A minibinder for holo-[acyl-carrier-protein] synthase, variant by variant

The target is holo-[acyl-carrier-protein] synthase from Candidatus Omnitrophota, and the sequence used here may be one domain of it. Enzymes of this family attach the phosphopantetheine arm that an acyl carrier protein needs to do its work. Every structure and every binding effect described here is computed, not measured.

Target sequence: MNNILGIGIDALSIPRFSAAVEKNSKKFFKKIFTAEEIEHGKTKKIISTHMAGKFAGKEAVKKALPEGALIGLKWRDIEILNNKDGKPYVILHGRARKLKEKYKVSEIFISISHTDDTAIANAVVIGG

The site mixes oily and charged surface. One helical stretch of the target offers F17, A20, F28 and I32, with F55 and W75 close by. Lysines K23, K27, K31, K62, K63 and K74 make much of the rim positive, while D10, E59 and E67 are acidic spots. A loop carrying L70, I71 and L73 adds more oily surface and some exposed backbone.

The binder is an 80-residue helical minibinder. Its first helix, second helix and C-terminal end (a loop, then a short helix) all face the target. Each variant below is built on the best design so far and compared with it.

Starting design: SIRRYIFRANRLINLLMDDEEFEEELNILKKFFELLARIRKNGGKMSEEEEKLFEKLKKEFEEIVKKLKKSGQLDFFLDR

Predicted complex (target, then binder):
Amino acid sequence: MNNILGIGIDALSIPRFSAAVEKNSKKFFKKIFTAEEIEHGKTKKIISTHMAGKFAGKEAVKKALPEGALIGLKWRDIEILNNKDGKPYVILHGRARKLKEKYKVSEIFISISHTDDTAIANAVVIGG
Amino acid sequence: SIRRYIFRANRLINLLMDDEEFEEELNILKKFFELLARIRKNGGKMSEEEEKLFEKLKKEFEEIVKKLKKSGQLDFFLDR
């Protein structure tokens, strides 16, 4: 029987996120995003909106996970990609993958949306 | 709130990890995170000693935030 283990939501300013990314080095951007996420973002008409949505998604997933396991948990450990229909899905790596095994996480559902200036994401973690 | 500090501490650890310049700050952040997690697990209750340690580490945490804000590059991540 699967239960909701946690729910998370995050909202952020796309212009502020974009400015922060521009002010920081490529090394810093790679702390947040995987190579695959960066390559997929390059295919998008508005890269900043797409990447802001994924950052909000990573934050939402962190909020849905158990808090005691967040130390050492990296943004890159929570990879968000899109299927051919454009629907986002989550792949867990490193410490996040160990959390999935420890808490018997069966699924992570994520939804990402935006306006002109705000990205919002939610996550539901299922398991038990 | 305790929960908000947990996420803020995780965010700072992510920003500073694997950077030798910030080894001292990382040690403080890890201690603060561990204390926060312990307090949260205990329903938010703190002993007198835990209250003193919380206030000390909270002050040190906010000094780290203040120092990093002077660069002007990380405000987006620090204000959340």

The first variant carries N10D and L74V, and it is predicted to stabilize the complex, so both mutations are carried forward. Binder residue 10 sits on the first helix. As asparagine it hydrogen-bonds to the target's K62 and to the backbone of L70 and L73; as aspartate it gives up the backbone bonds and forms a salt bridge with K62. In the C-terminal loop, V74 loses the contact L74 had with the target's F28. The likely benefit is a negative charge beside a lysine, though the two mutations are not separated.

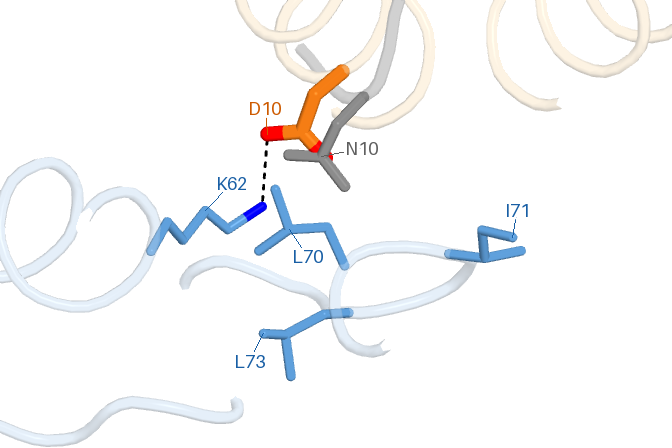
Close-up of N10D, with the old side chain in gray, the new one in orange and the target's K62, L70, I71 and L73 in blue. Here and below, any dashes link polar atoms that lie close in one sampled model; the description keeps to bonds found in a majority of the models.

Next come R40H, on the second helix, and F77M, on the C-terminal helix. The pair is predicted to destabilize the complex and is dropped. R40 pairs with the target's E67, whereas H40 only touches L70. F77 lies against I32, F55 and W75; M77 keeps F55 and W75 and reaches F28 instead of I32. Losing a firm positive charge beside E67 is a plausible cause, but the methionine may share the blame.

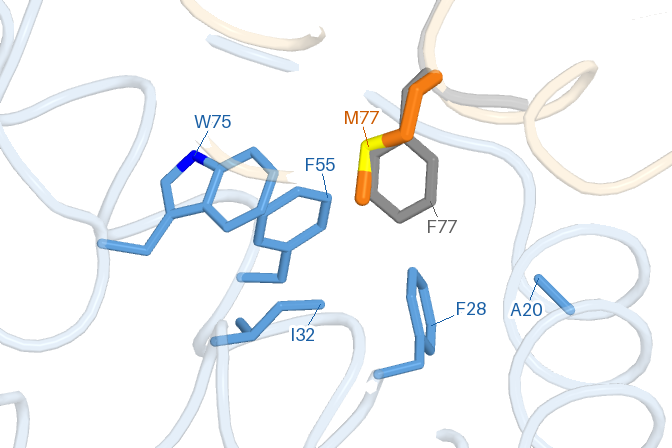
Close-up of F77M with the target's A20, F28, I32, F55 and W75.

A variant with G72P, F76Y and R80H is disfavored by the calculation, and the best design so far is unchanged. P72 now rests against the target's K23. F76 touches L12, R16, F17, A20 and F55, but Y76 loses L12 and F55. At the C-terminus, R80 forms salt bridges with D10 and E59, while H80 keeps a hydrogen bond to D10 and packs against its neighbors. These contacts do not show which mutation is responsible.

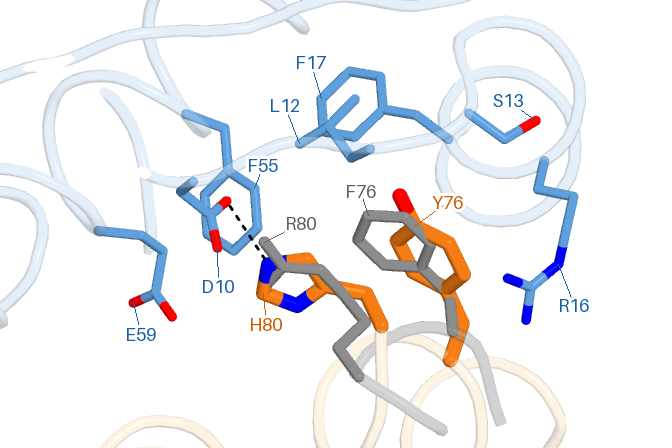
Close-up of F76Y and R80H with the target's D10, L12, S13, R16, F17, F55 and E59.

R11A and N14T, both on the first helix, bring a large predicted loss and are not kept. R11 forms a salt bridge with the target's E59 and lies on W75; A11 has almost no contact left. N14 hydrogen-bonds to the backbone of L73 and W75, and T14 keeps only its packing on W75. The variant gives up a charge pair and polar bonds together, which probably explains the size of the loss without dividing it between them.

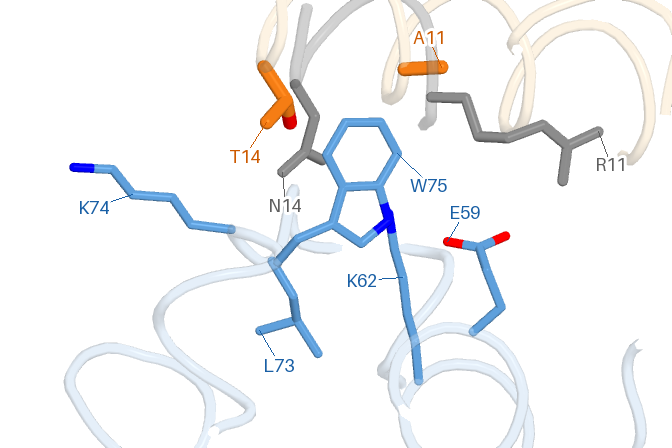
Close-up of R11A and N14T with the target's E59, K62, L73, K74 and W75.

The variant with L16Y, M17D and E25D is favored by the calculation and becomes the best design so far. At the end of the first helix, Y16 packs against the target's F28, where L16 had only a faint contact with K31. In the loop that follows, M17 packs on K74, while D17 forms salt bridges with K31 and K74. Residue 25 touches nothing in either form. An acid between two lysines is a sensible source of the gain, with the new aromatic contact a possible partner.

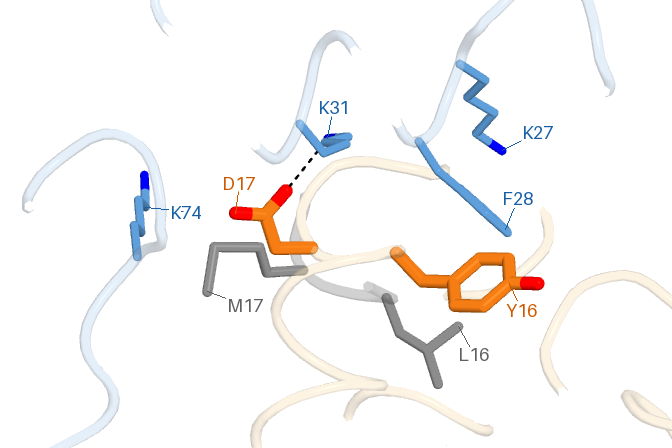
Close-up of L16Y and M17D with the target's K27, F28, K31 and K74.

I6L and R80E together are predicted to destabilize the complex, and neither is adopted. On the first helix, I6 brushes the target's A69 and L70, while L6 packs on E67. R80 pairs with D10 and E59 and hydrogen-bonds to the backbone of A11; E80 loses all of this. Placing a negative charge near two target acids is likely unfavorable, though I6L could also contribute.

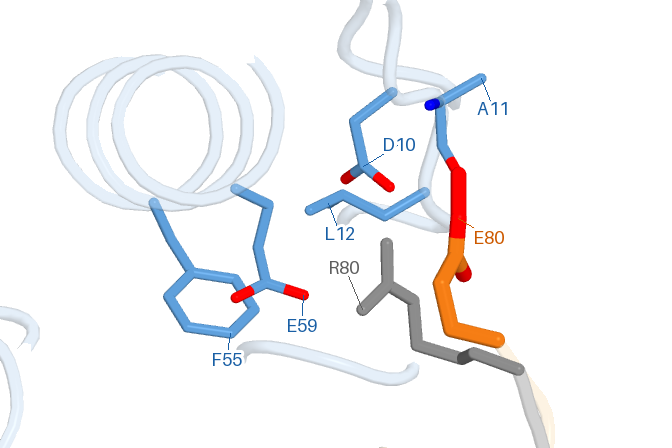
Close-up of R80E with the target's D10, A11, L12, F55 and E59.

With Q73E and R80Q, the predicted binding is essentially unchanged, and the mutations are not carried forward. In the C-terminal loop, E73 keeps the hydrogen bond to the target's N24 and the packing on F28 that Q73 had. Q80, however, loses the salt bridges with D10 and E59. The contacts do not reveal what offsets that loss.

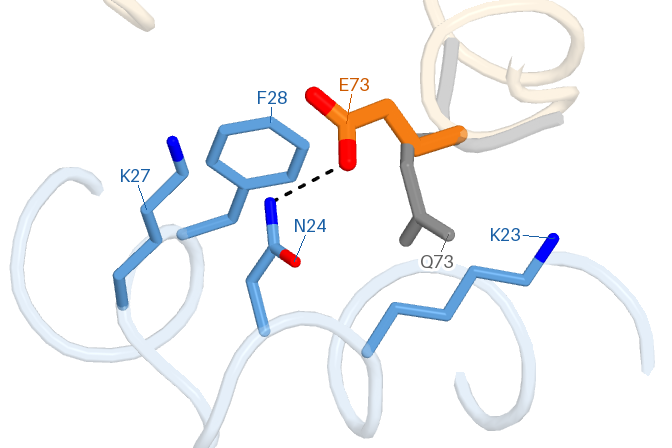
Close-up of Q73E with the target's K23, N24, K27 and F28.

R40A, Q73E and R80Q also leave the prediction about where it was, so the best design so far stands. In this model R40 merely packs on the target's L70, and A40 nearly loses that contact. E73 now adds a salt bridge with K27, while Q80 again gives up the pairs with D10 and E59. The new charge pair may offset some of what is lost.

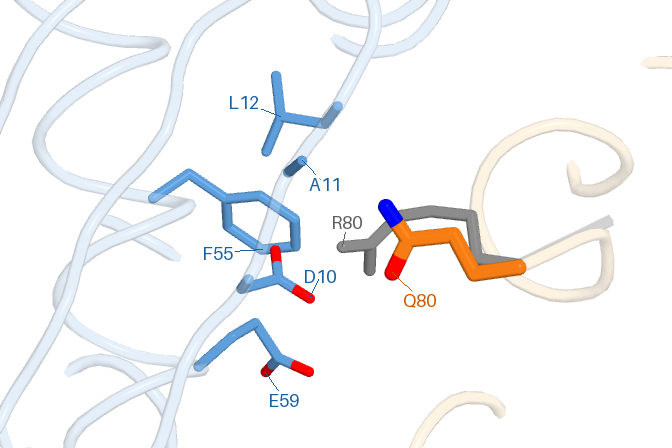
Close-up of R80Q with the target's D10, A11, L12, F55 and E59.

F7L, F77L and D79N give a predicted loss, and the variant is set aside. On the first helix, F7 packs on the target's K63 and A69, but L7 reaches only K63. On the C-terminal helix, F77 covers F28, I32, F55 and W75, and L77 misses I32. D79 has a salt bridge with R16; N79 is left with a hydrogen bond from its own backbone. Smaller, non-aromatic side chains probably cover this oily surface less well, although the lost charge pair may matter too.

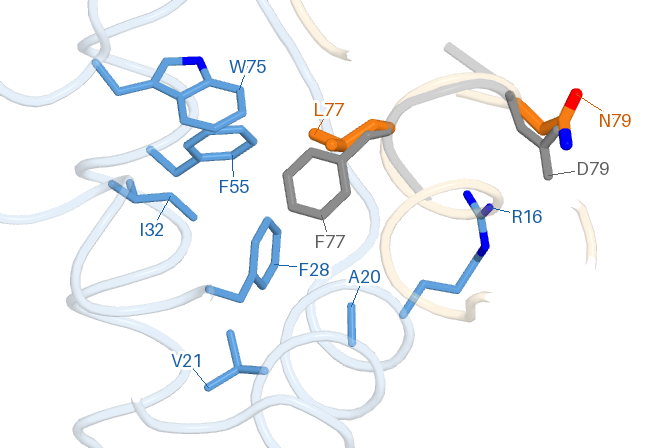
Close-up of F77L and D79N with the target's R16, A20, V21, F28, I32, F55 and W75.

F76Y and R80M make no clear difference to the prediction, and the design carried forward does not change. Y76 keeps the target's R16, F17 and A20 but loses L12 and F55. M80 has no lasting contact, so the salt bridges of R80 with D10 and E59 disappear. Nothing in the contacts explains why these losses cost so little.

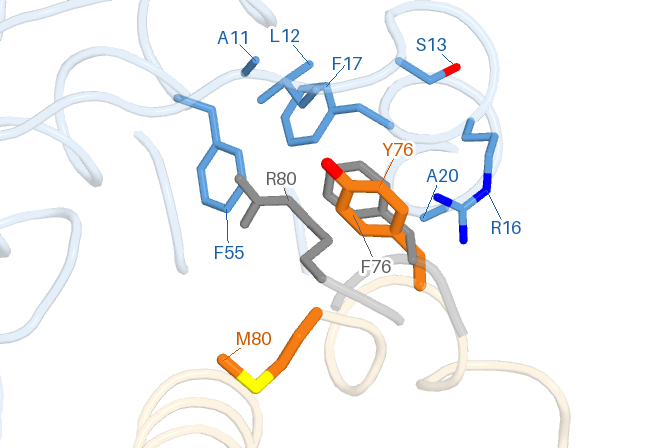
Close-up of F76Y and R80M with the target's A11, L12, S13, R16, F17, A20 and F55.

A37R, on the second helix, and D75E, at the start of the C-terminal helix, are disfavored by the calculation and go no further. A37 packs on the target's L70; R37 does too, and adds a hydrogen bond to that residue's backbone. Residue 75 only grazes R16 in both forms. A long, charged side chain may suit this oily spot poorly, despite its extra bond.

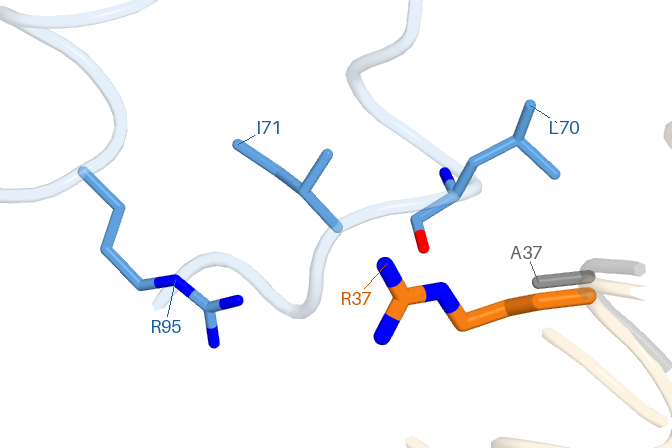
Close-up of A37R with the target's L70, I71 and R95.

F7W and D10E together are predicted to destabilize the complex strongly, so both are left out. F7 packs on the target's K63 and A69, yet W7 has no lasting contact at all. E10 keeps the salt bridge with K62 and adds a hydrogen bond to the backbone of L73. The larger tryptophan probably does not fit where phenylalanine does, though a part played by D10E cannot be excluded.

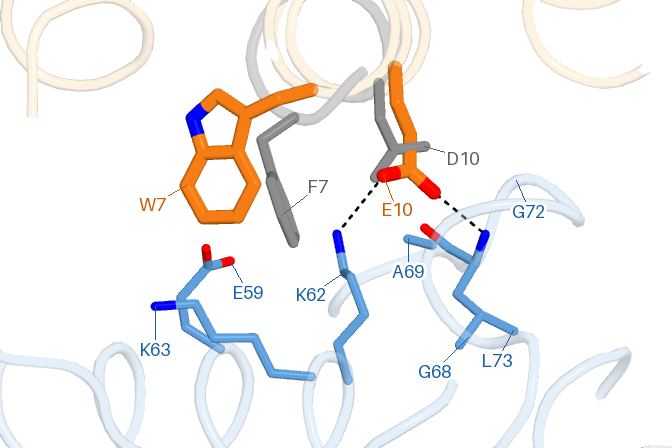
Close-up of F7W and D10E with the target's E59, K62, K63, G68, A69, G72 and L73.

The variant with L15Y, R40A and F76K shows a large predicted loss and is rejected. The model does not place it reliably, so there are no new contacts to read. In the best design so far, L15 packs on the target's F28 and W75, R40 on L70, and F76 on L12, R16, F17, A20 and F55. A lysine at 76 would put a positive charge among oily residues and near R16, a likely but unisolated problem.

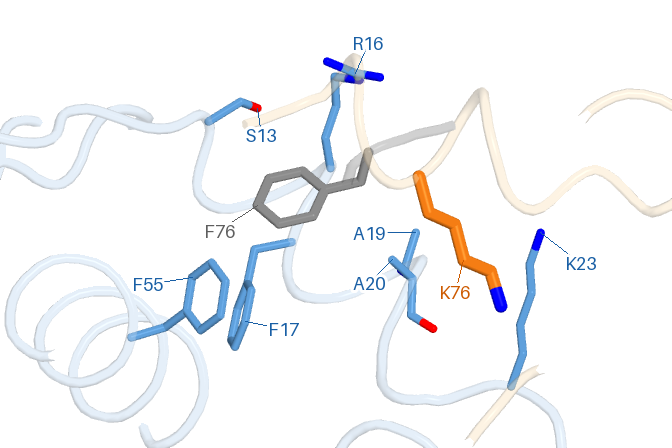
Close-up of F76K, laid onto the earlier design's pose, with the target's S13, R16, F17, A19, A20, K23 and F55.

N14D, K41N and Q73I are strongly disfavored by the calculation, and none is retained. N14 hydrogen-bonds to the backbone of the target's L73 and W75; D14 only packs on K74 and W75. K41, on the second helix, gives up its packing on L70 when it becomes asparagine. I73 loses the hydrogen bond to N24. The shared theme is lost polar bonding, but the variant does not show which loss weighs most.

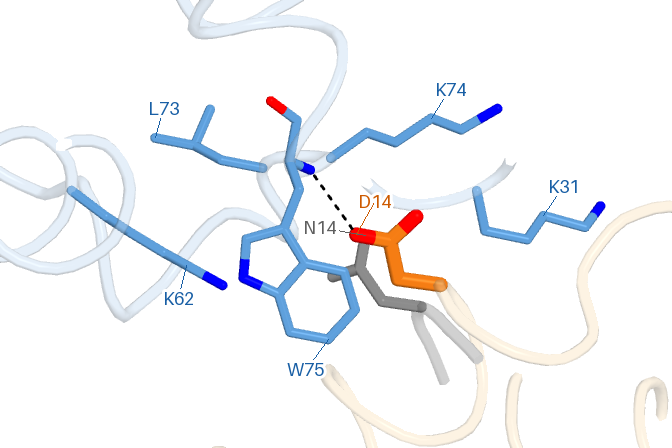
Close-up of N14D with the target's K31, K62, L73, K74 and W75.

D10W and F77M bring another large predicted loss and are discarded. D10 has a salt bridge with the target's K62. W10 spreads over K62, L70, L73, K74 and W75 and hydrogen-bonds to the backbone of L70 and L73, yet it carries no charge. M77 gives up the contact with I32. Extra contact evidently does not make up for the changes, perhaps because an acid suits K62 better.

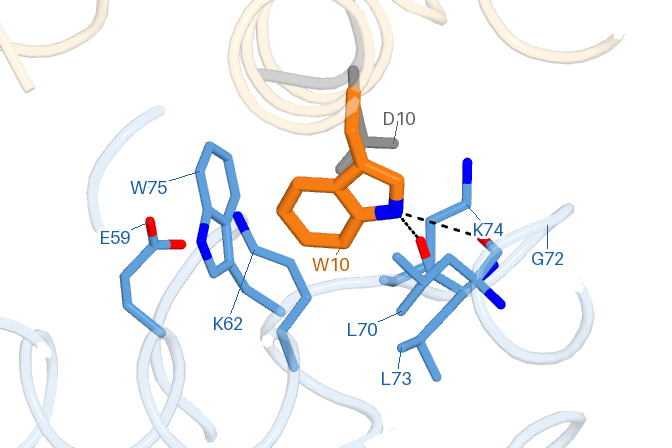
Close-up of D10W with the target's E59, K62, L70, G72, L73, K74 and W75.

D18G and F33L are predicted to stabilize the complex, and with them the variant becomes the best design so far. In the loop after the first helix, G18 drops the salt bridge D18 had with the target's K31. On the second helix, F33 packs on L70, I71 and G72, while L33 keeps only I71. Elsewhere, binder R3 regains a salt bridge with E67. That opposite-charge pair may help, but the direct contacts at 18 and 33 do not account for the gain.

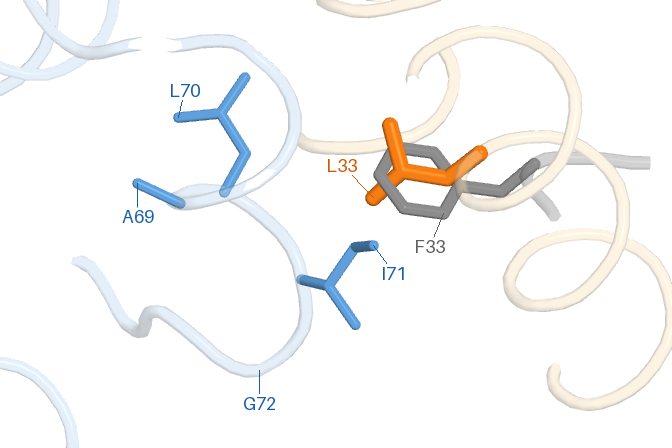
Close-up of F33L with the target's A69, L70, I71 and G72.

K41A and Q73E leave the prediction about level, so the design stays as it is. K41 now touches nothing on the target, and neither does A41. E73 keeps the hydrogen bond to N24 and gains a salt bridge with K27, but binder D19 loses its own salt bridge with that same lysine. One acid seems to replace another, which fits the flat result.

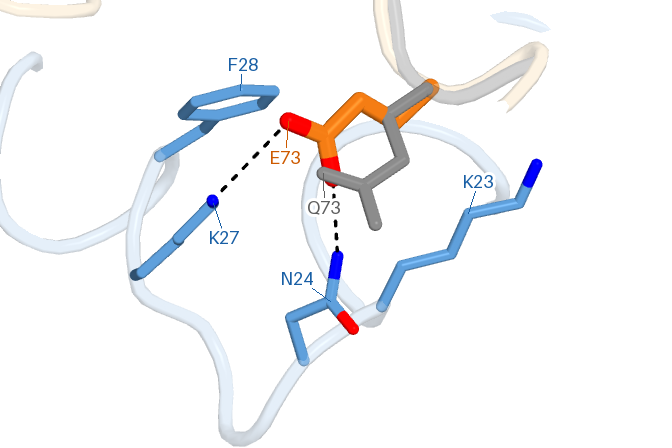
Close-up of Q73E with the target's K23, N24, K27 and F28.

R40A and R80Q are predicted to destabilize the complex strongly, and they are not accepted. Here R40 forms a salt bridge with the target's E67, which A40 cannot make. Q80 keeps a hydrogen bond to D10 but loses the charge pairs with D10 and E59. R3 and I6 lose their contacts with E67 as well. Removing positive charge from both acidic spots is the likely reason.

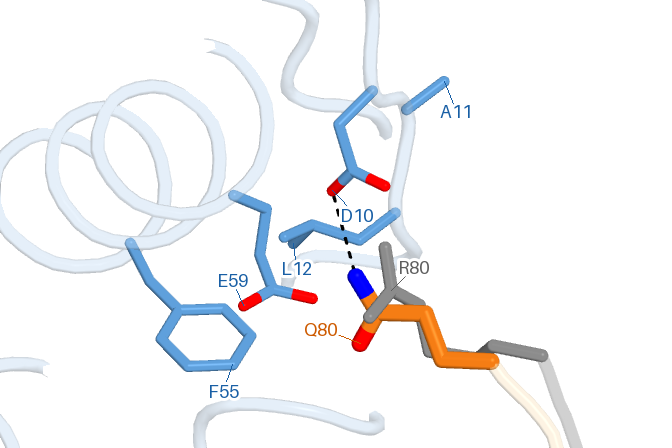
Close-up of R80Q with the target's D10, A11, L12, F55 and E59.

The overall best is therefore the design that gained D18G and F33L. It differs from the start by N10D, L16Y, M17D, D18G, E25D, F33L and L74V, and it is predicted to bind far better than the starting design.

Final design: SIRRYIFRADRLINLYDGDEEFEEDLNILKKFLELLARIRKNGGKMSEEEEKLFEKLKKEFEEIVKKLKKSGQVDFFLDR

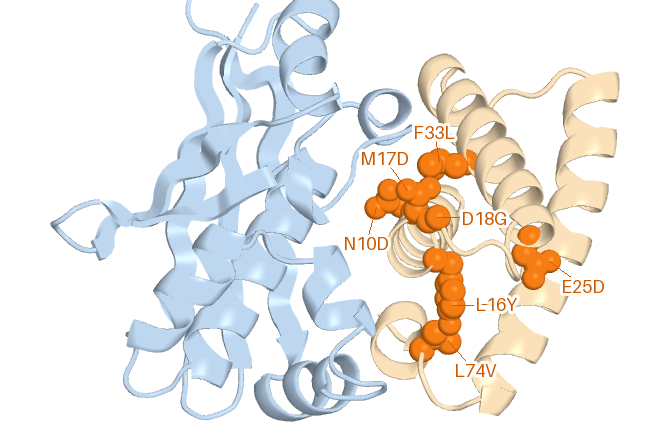
The whole final complex, with the target in pale blue, the binder in pale orange and the side chains that differ from the start as orange spheres.

Taken together, the predictions favor a binder that matches this target's oily patches with oily side chains and its charges with opposite ones. Binder positions 76 and 77 cover the patch around the target's F17, F28, F55 and W75. At 77, every variant replacing phenylalanine with leucine or methionine scores worse, always alongside other mutations. At 76, tyrosine is tolerated in one pairing, while lysine appears only in a strongly disfavored variant. Position 7 also seems to want phenylalanine, since leucine and tryptophan both accompany losses.

Acids suit the lysine-rich rim: D10 beside K62 and D17 beside K74 both arrive with predicted gains. Asparagine at 14, bonded to the target's backbone, looks worth keeping, because threonine and aspartate both lose those bonds in strongly disfavored variants. R11 is probably useful beside E59, though it was changed only together with N14.

Other positions depend on context. R40 looks most valuable when it pairs with E67, and alanine is tolerated there when it does not. R80 can become glutamine or methionine in some combinations, but glutamate, which brings negative charge towards D10 and E59, is best avoided. Position 73 accepts glutamine or glutamate. The main things to avoid are charge in the oily patch, like charges face to face, and bulk that displaces a side chain already in place.